Biochemist: The target is a four helix bundle protein from Gammaproteobacteria: MARYEHLPIYKQAMDVAVHFEKVVAGFSRYHKYTLGTELRNKSREIVSLIIRANAEYDKPPMLLVLRGQLDELFILIRLAKEVQAFKSFAAYQFTVEQVASVCRQNEGWLRSFKGPQDGPTQRGPEVGGRRLRARPPTRAD

The starting nanobody, numbered sequentially along its chain, is: QVQLVESGGGLVQPGRSLRLSCAASGYTIRGYLLAWYRQAPGKQRELVASIYNELLIGYADSVKGRFTISRDNGKNTVYLQMNSLKPEDTAVYYCNVRLNNYWGQGTQVTVSS

Structure prediction before any mutation:
Amino acid sequence: MARYEHLPIYKQAMDVAVHFEKVVAGFSRYHKYTLGTELRNKSREIVSLIIRANAEYDKPPMLLVLRGQLDELFILIRLAKEVQAFKSFAAYQFTVEQVASVCRQNEGWLRSFKGPQDGPTQRGPEVGGRRLRARPPTRAD
Amino acid sequence: QVQLVESGGGLVQPGRSLRLSCAASGYTIRGYLLAWYRQAPGKQRELVASIYNELLIGYADSVKGRFTISRDNGKNTVYLQMNSLKPEDTAVYYCNVRLNNYWGQGTQVTVSS
Repeated sequence: MARYEHLPIYKQAMDVAVHFEKVVAGFSRYHKYTLGTELRNKSREIVSLIIRANAEYDKPPMLLVLRGQLDELFILIRLAKEVQAFKSFAAYQFTVEQVASVCRQNEGWLRSFKGPQDGPTQRGPEVGGRRLRARPPTRAD
Repeated sequence: QVQLVESGGGLVQPGRSLRLSCAASGYTIRGYLLAWYRQAPGKQRELVASIYNELLIGYADSVKGRFTISRDNGKNTVYLQMNSLKPEDTAVYYCNVRLNNYWGQGTQVTVSS
């Protein structure tokens, strides 16, 4: 039986959740139990949304919810950077890239529900340059 | 094949400005974290600026307030506006797309009187 565990977006989102556990462990005590808790909770919610989206027959509504939650996670990341919660500029940069990977995969998944008669999108080769139907893109996109 | 080509470097006097460009081909930069690094002779390459979108930008402390990173997804290009240049900004500047660690050949910036 196919399950969410084989989905590249799930694997990336789980890696993101694990990353936040590690990076928040390095926050100062004040930030760890305030902003850090928010970051960890949001990253876990994103994993849950992917699981729920995979279970839905009509996936785009849940994938749009996921997009909104990813936007909110970026707001928390920006706040963490502004209050100097990250230990380094490199840690901030890596965090942004890891979340960006989930975003790219969600957008690829959403694009797979566009009709073929709409033709190619206005963008060039992205995420492997293939149009996918009802399947999430690979993590390597 | 992904290629990154940096341009816009040159020799300038202290206090002047330069604008660097990095054009990507063979891959869209949309949705990727982009960065500028620099390497002075005998020094390690250092992260100067990064951008995901207008809300998720970062700068090294040494350039904050003087440099501005930006991107144009339609032109598949990332920019670095460098104002109030100092001799310590002298370096080869590289752009980078985080995925696959692609690097350009770099563009030389020299700040001297």

Structural biologist: Every structure and outcome here is computed, with each design judged at its predicted interface rather than measured.

Biochemist: The first round puts leucine in place of Ser50 and tryptophan in place of Gly58, both in the binder's CDR2. What happens?

Structural biologist: Predicted affinity decreases sharply. Ser50 rests against the target's Phe89, and Gly58 grazes its Lys81, Phe89 and Tyr92. The variant has no reliable placement, perhaps because of crowding, though either change could be responsible.

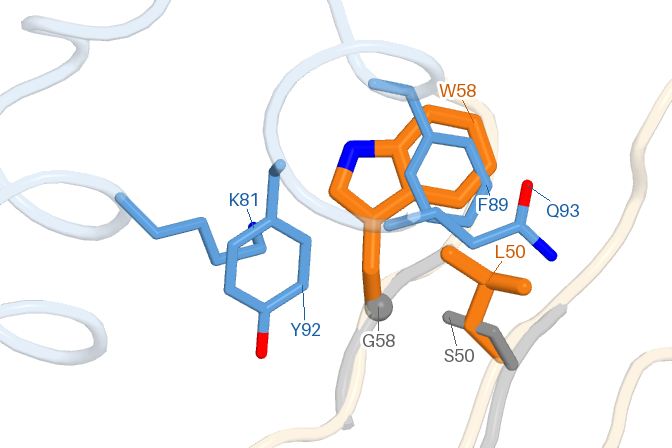
Leucine at 50 and tryptophan at 58 are overlaid on the earlier pose near Lys81, Phe89, Tyr92 and Gln93, with old side chains gray, new ones orange and target residues blue. Throughout, dashed lines are the polar contacts of just the one model drawn; the text follows the consensus of the predictions, so the two can differ.

Biochemist: What about glutamine in place of Tyr27, in CDR1?

Structural biologist: That is predicted to diminish binding greatly. Tyr27 hydrogen-bonds to the backbone of the target's terminal Asp141, whereas glutamine leaves the docking uncertain. The ring may also support the loop, since one bond to a chain end hardly explains so much.

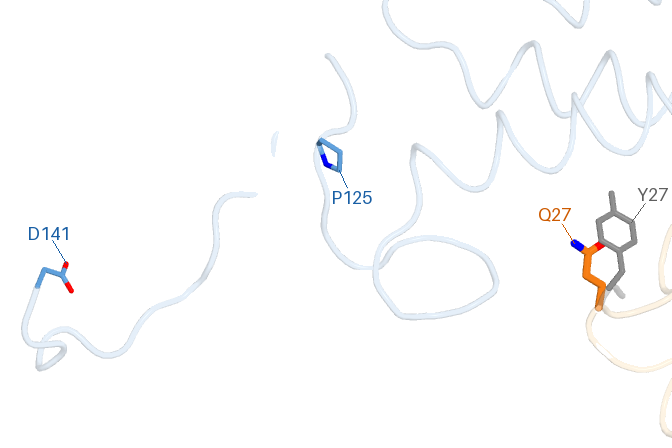
Glutamine replaces Tyr27, shown with the target's Pro125 and Asp141.

Biochemist: And arginine in place of CDR1's Tyr32, with aspartate in place of Gly58?

Structural biologist: Predicted affinity falls steeply, and no dependable complex emerges. Tyr32 lies against the target's Arg104, which another arginine could repel. But aspartate also fills the space at 58, so the causes are entangled.

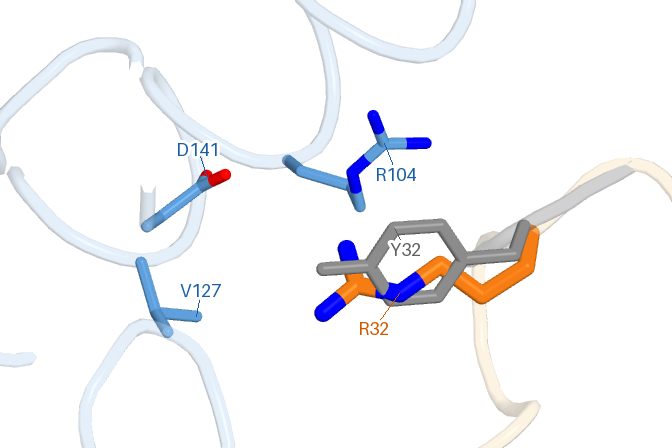
Arginine at 32 is overlaid on the earlier pose with the target's Arg104, Val127 and Asp141.

Biochemist: Next comes proline in place of Leu33 in CDR1, with leucine in place of Tyr52 in CDR2.

Structural biologist: The pair brings a large decrease in predicted affinity. Leu33 contacts the target's Gln93 and Glu97, with a backbone hydrogen bond to the latter, while Tyr52 covers its nonpolar Phe74, Val96 and Ala100. The variant cannot be placed with confidence.

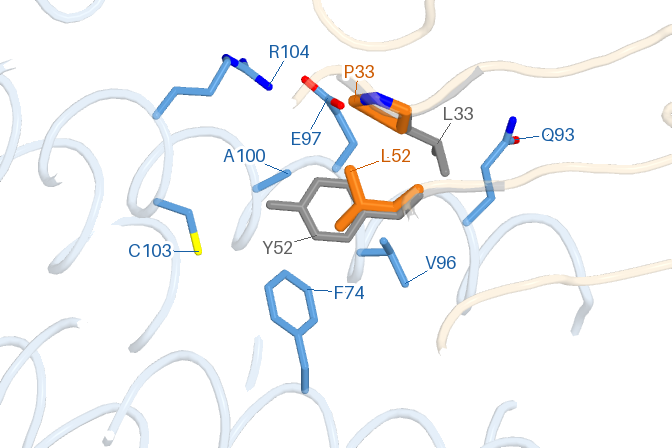
Proline at 33 and leucine at 52 are overlaid on the earlier pose near the target's Phe74, Val96, Glu97 and Ala100.

Biochemist: What does proline in place of Leu33 do alone?

Structural biologist: Predicted affinity increases, and this becomes the incumbent. Proline has no backbone NH, and the bond to Glu97 disappears, but its compact ring fits against the target's Val96, Glu97 and Ala100, which may compensate. The binder's Ser50 gains a hydrogen bond to the target's Gln93, while its Ile57 loses a backbone bond to the target's Tyr92. This suggests that losing Tyr52 drives the previous result.

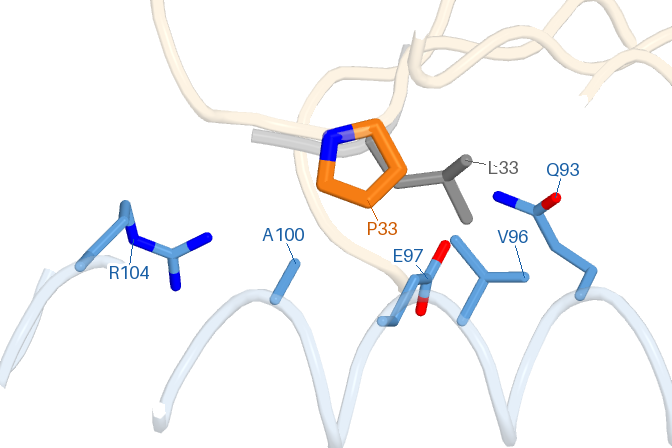
Proline replaces Leu33 beside the target's Gln93, Val96, Glu97 and Ala100.

Biochemist: With Pro33 carried forward, how does asparagine in place of Gly58 fare?

Structural biologist: It is predicted to diminish binding severely. Glycine only brushes the target's Lys81, Phe89 and Tyr92, yet asparagine yields no trustworthy pose. The position may lack room, or need glycine's backbone freedom.

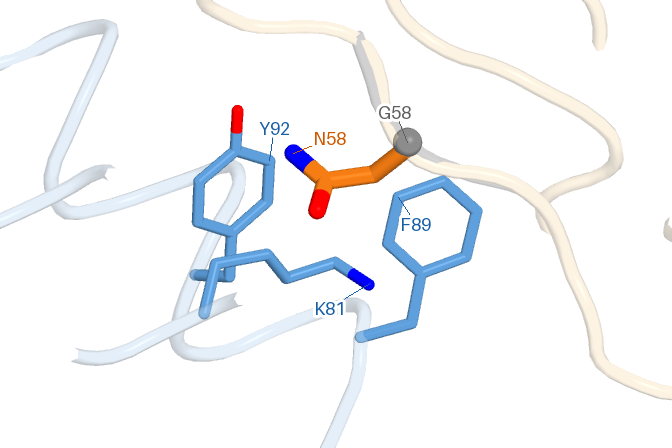
Asparagine at 58 is overlaid on the earlier pose beside the target's Lys81, Phe89 and Tyr92.

Biochemist: In CDR1, what about tryptophan in place of Gly31 and arginine in place of Pro33?

Structural biologist: Predicted affinity drops a long way. Gly31's backbone hydrogen-bonds to the target's Arg104, and Pro33 nestles against that same helix. Two large side chains may hold the loop away, but the arrangement is too uncertain to blame either.

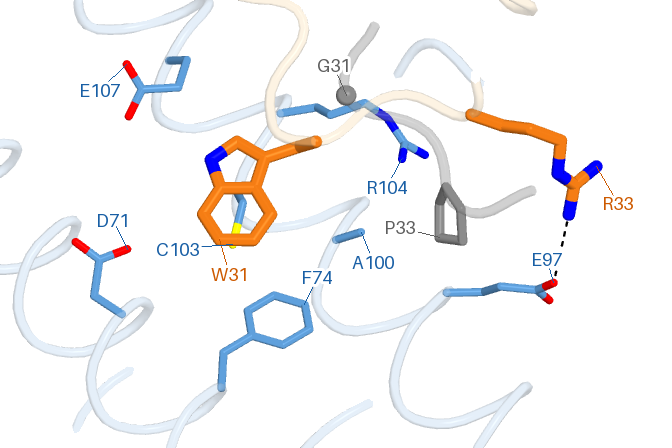
Tryptophan at 31 and arginine at 33 are shown with the target's Phe74, Glu97, Ala100 and Arg104.

Biochemist: And lysine in place of Tyr32, plus serine in place of Gly58?

Structural biologist: Again predicted affinity decreases greatly, with no settled pose. Lysine trades the ring lying on the target's Arg104 for a potentially repulsive charge, and even serine may be too much at 58. Neither is tested alone.

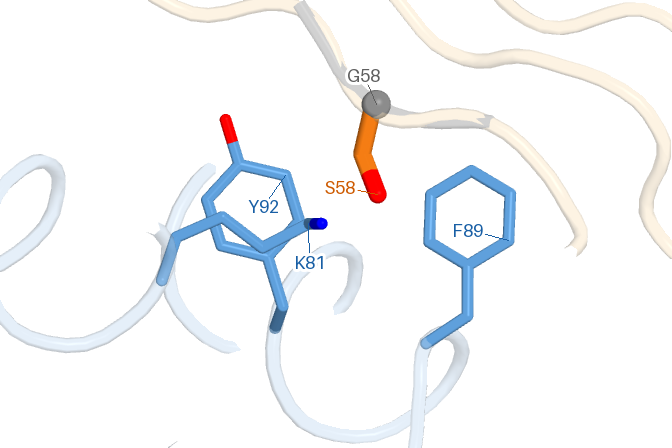
Serine at 58 is overlaid on the earlier pose near the target's Lys81, Phe89 and Tyr92.

Biochemist: How about arginine in place of Ala35, at the end of CDR1?

Structural biologist: A steep loss of predicted affinity follows. Alanine just reaches the target's Gln93, while the arginine variant finds no convincing fit. A long, charged side chain probably cannot be accommodated there.

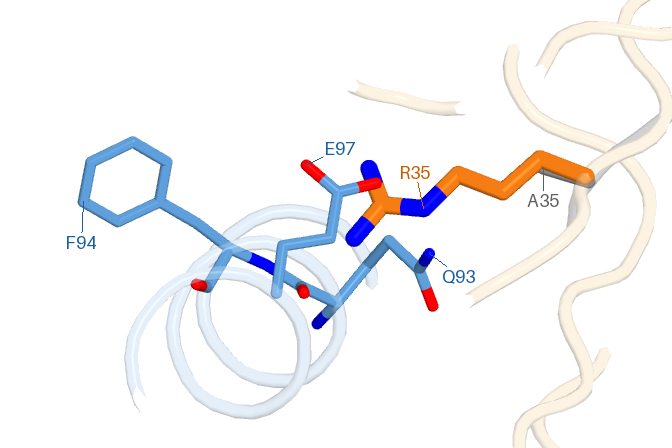
Arginine at 35 is overlaid on the earlier pose with the target's Gln93, Phe94 and Glu97.

Biochemist: What follows from glutamate in place of Leu55, in CDR2?

Structural biologist: Binding is predicted to diminish markedly. Leu55 lies along the target's Arg78 and hydrogen-bonds to it through the backbone. Glutamate offers a complementary charge, yet no clear docking results, so nonpolar contact with arginine's long stem may matter more.

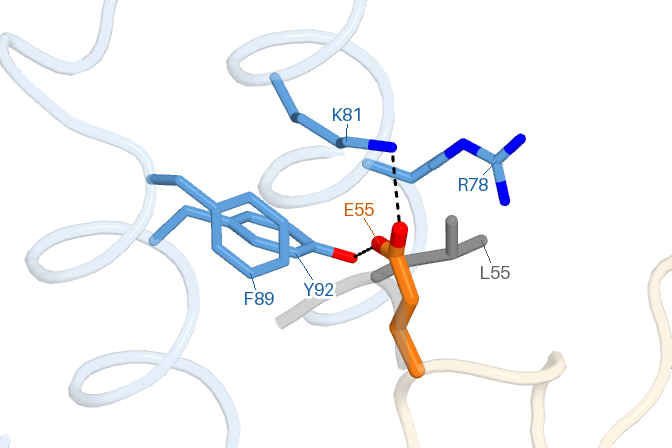
Glutamate replaces Leu55, shown with the target's Arg78, Lys81, Phe89 and Tyr92.

Biochemist: And tryptophan in place of Gly58 by itself?

Structural biologist: Predicted affinity plunges. Glycine's light contact with the target's Lys81, Phe89 and Tyr92 gives way to an unresolved pose. As with asparagine, a single change here suffices, which may help explain the paired results involving 58.

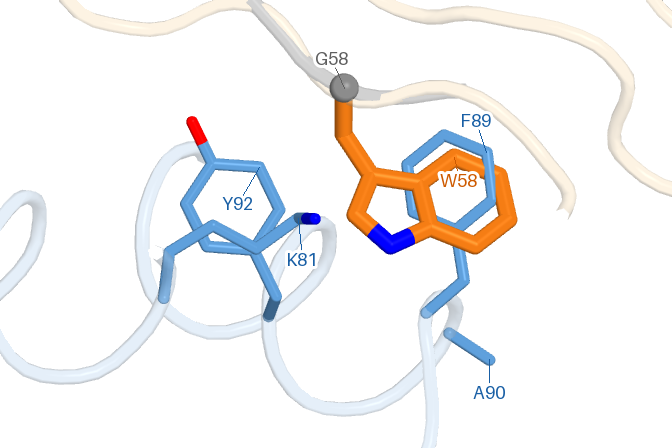
Tryptophan at 58 is overlaid on the earlier pose near the target's Lys81, Phe89, Ala90 and Tyr92.

Biochemist: Now take methionine in place of Leu56 in CDR2, with phenylalanine in place of Leu99 in CDR3.

Structural biologist: Together they greatly decrease predicted affinity. Leu56 sits against the target's Phe74, Arg78 and Tyr92, and Leu99 against its Phe94. The binder shifts, leaving methionine without a lasting contact and phenylalanine on the target's Pro61. Both replacements are hydrophobic, so shape probably matters at one or both sites.

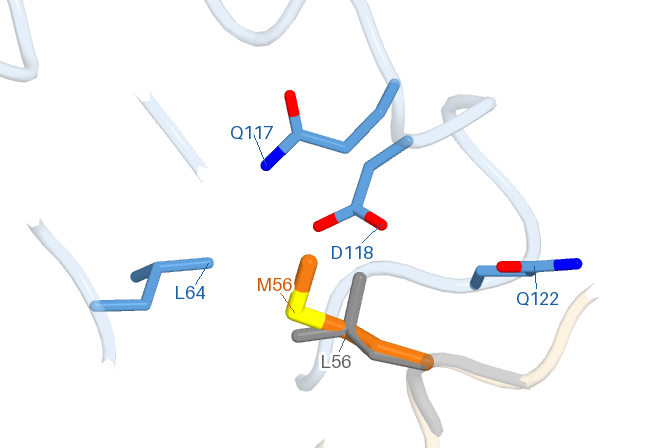
Methionine replaces Leu56, with the old binder overlaid on the new pose near the target's Leu64, Gln117, Asp118 and Gln122.

Biochemist: Within CDR3, what about glycine in place of Arg98 and lysine in place of Asn101?

Structural biologist: These are predicted to boost binding, and both enter the incumbent. Arg98 forms a salt bridge with the target's Asp141 but also sits near its positive Arg104. Glycine gives up both and only skims the target's Glu97. Asn101 has no consistent partner, whereas lysine hydrogen-bonds to the backbone of the target's Ala140. Relieved repulsion, the new bond or both could account for the gain.

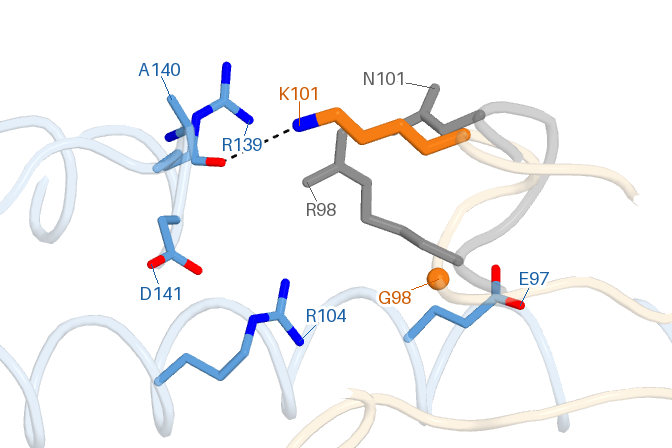
Glycine at 98 and lysine at 101 are shown with the target's Glu97, Arg104, Ala140 and Asp141.

Biochemist: On that background, how about valine in place of Pro33 and aspartate in place of CDR3's Asn96?

Structural biologist: Predicted affinity increases, giving a new incumbent with both changes. Valine gives up contact with the target's Ala100 but keeps Val96 and Glu97, and restores the backbone bond to Glu97, plausibly through its NH. Asn96 grazes that same glutamate, while aspartate makes no persistent contact.

Elsewhere, the binder's Tyr37 and Ile57 regain hydrogen bonds to the target's Gln93 and Tyr92, and its Leu99 meets Gln93. The binder's Ser50 loses its bond to Gln93, and its Ala60 leaves the target's Phe89. Neither change can take sole credit.

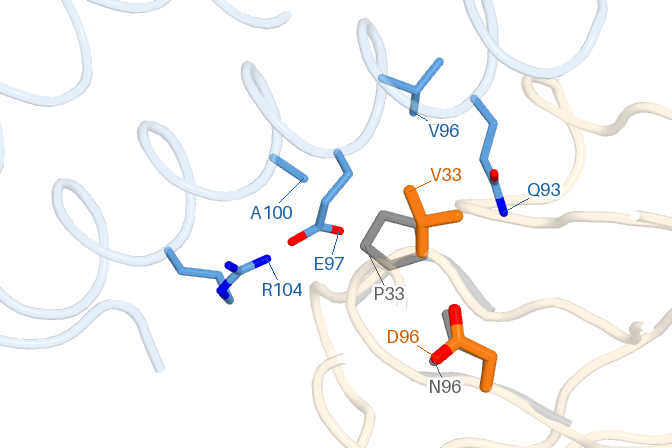
Valine at 33 and aspartate at 96 are shown with the target's Gln93, Val96, Glu97 and Ala100.

Biochemist: And aspartate in place of Ala35, with leucine in place of CDR2's Tyr59?

Structural biologist: Predicted affinity decreases heavily, and the binder moves. Alanine's faint contact with the target's Gln93 is replaced by a negative charge near its Glu97, a likely repulsion. Position 59 only brushes the target's Phe89 either way, though that change may contribute too.

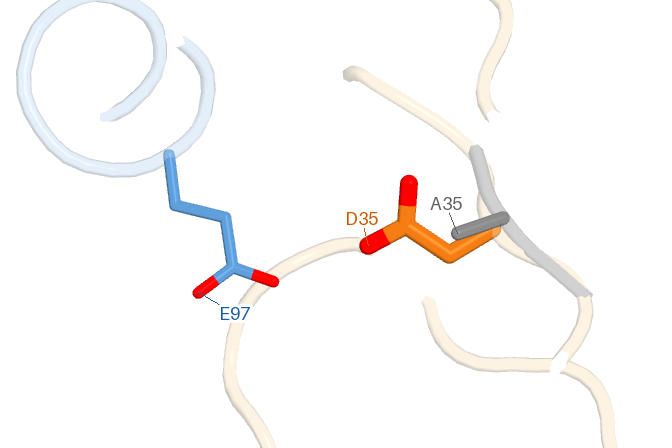
Aspartate replaces Ala35 near the target's Glu97, with the old binder overlaid on the new pose.

Biochemist: Which design comes out best overall?

Structural biologist: The incumbent carrying Val33, Asp96, Gly98 and Lys101, with a confidently modelled interface and predicted affinity far above the start: QVQLVESGGGLVQPGRSLRLSCAASGYTIRGYVLAWYRQAPGKQRELVASIYNELLIGYADSVKGRFTISRDNGKNTVYLQMNSLKPEDTAVYYCDVGLNKYWGQGTQVTVSS

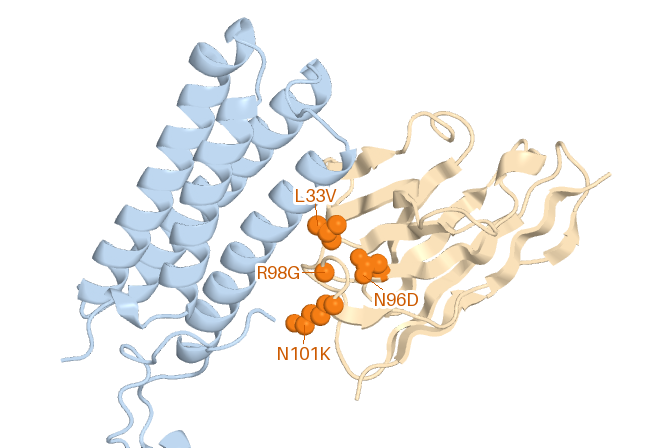
The final complex shows the target in pale blue and the binder in pale orange, with side chains that differ from the start as orange spheres.

Biochemist: So what does this target want from a binder?

Structural biologist: The predictions favor close, largely nonpolar contact with its helices. That means an aromatic at binder position 52 over the target's Phe74, Val96 and Ala100, and leucines at 55 and 56 around its Arg78, at 47 on its Phe89 and at 99 on its Phe94. A compact hydrophobic residue suits 33, against the target's Val96 and Glu97, and tyrosine suits 32, against its Arg104.

Hydrogen bonds complete the modelled fit, from the backbone of the binder's Gly31, Val33 and Ile57 to the target's Arg104, Glu97 and Tyr92, respectively, and from the binder's Tyr37 to the target's Gln93.

The predictions also favor keeping the binder's Tyr27, Ala35 and Gly58, however little they touch the target in the final model. They argue against added bulk at 58, charge at 35 or 55 and, more tentatively, positive charge beside the target's Arg104.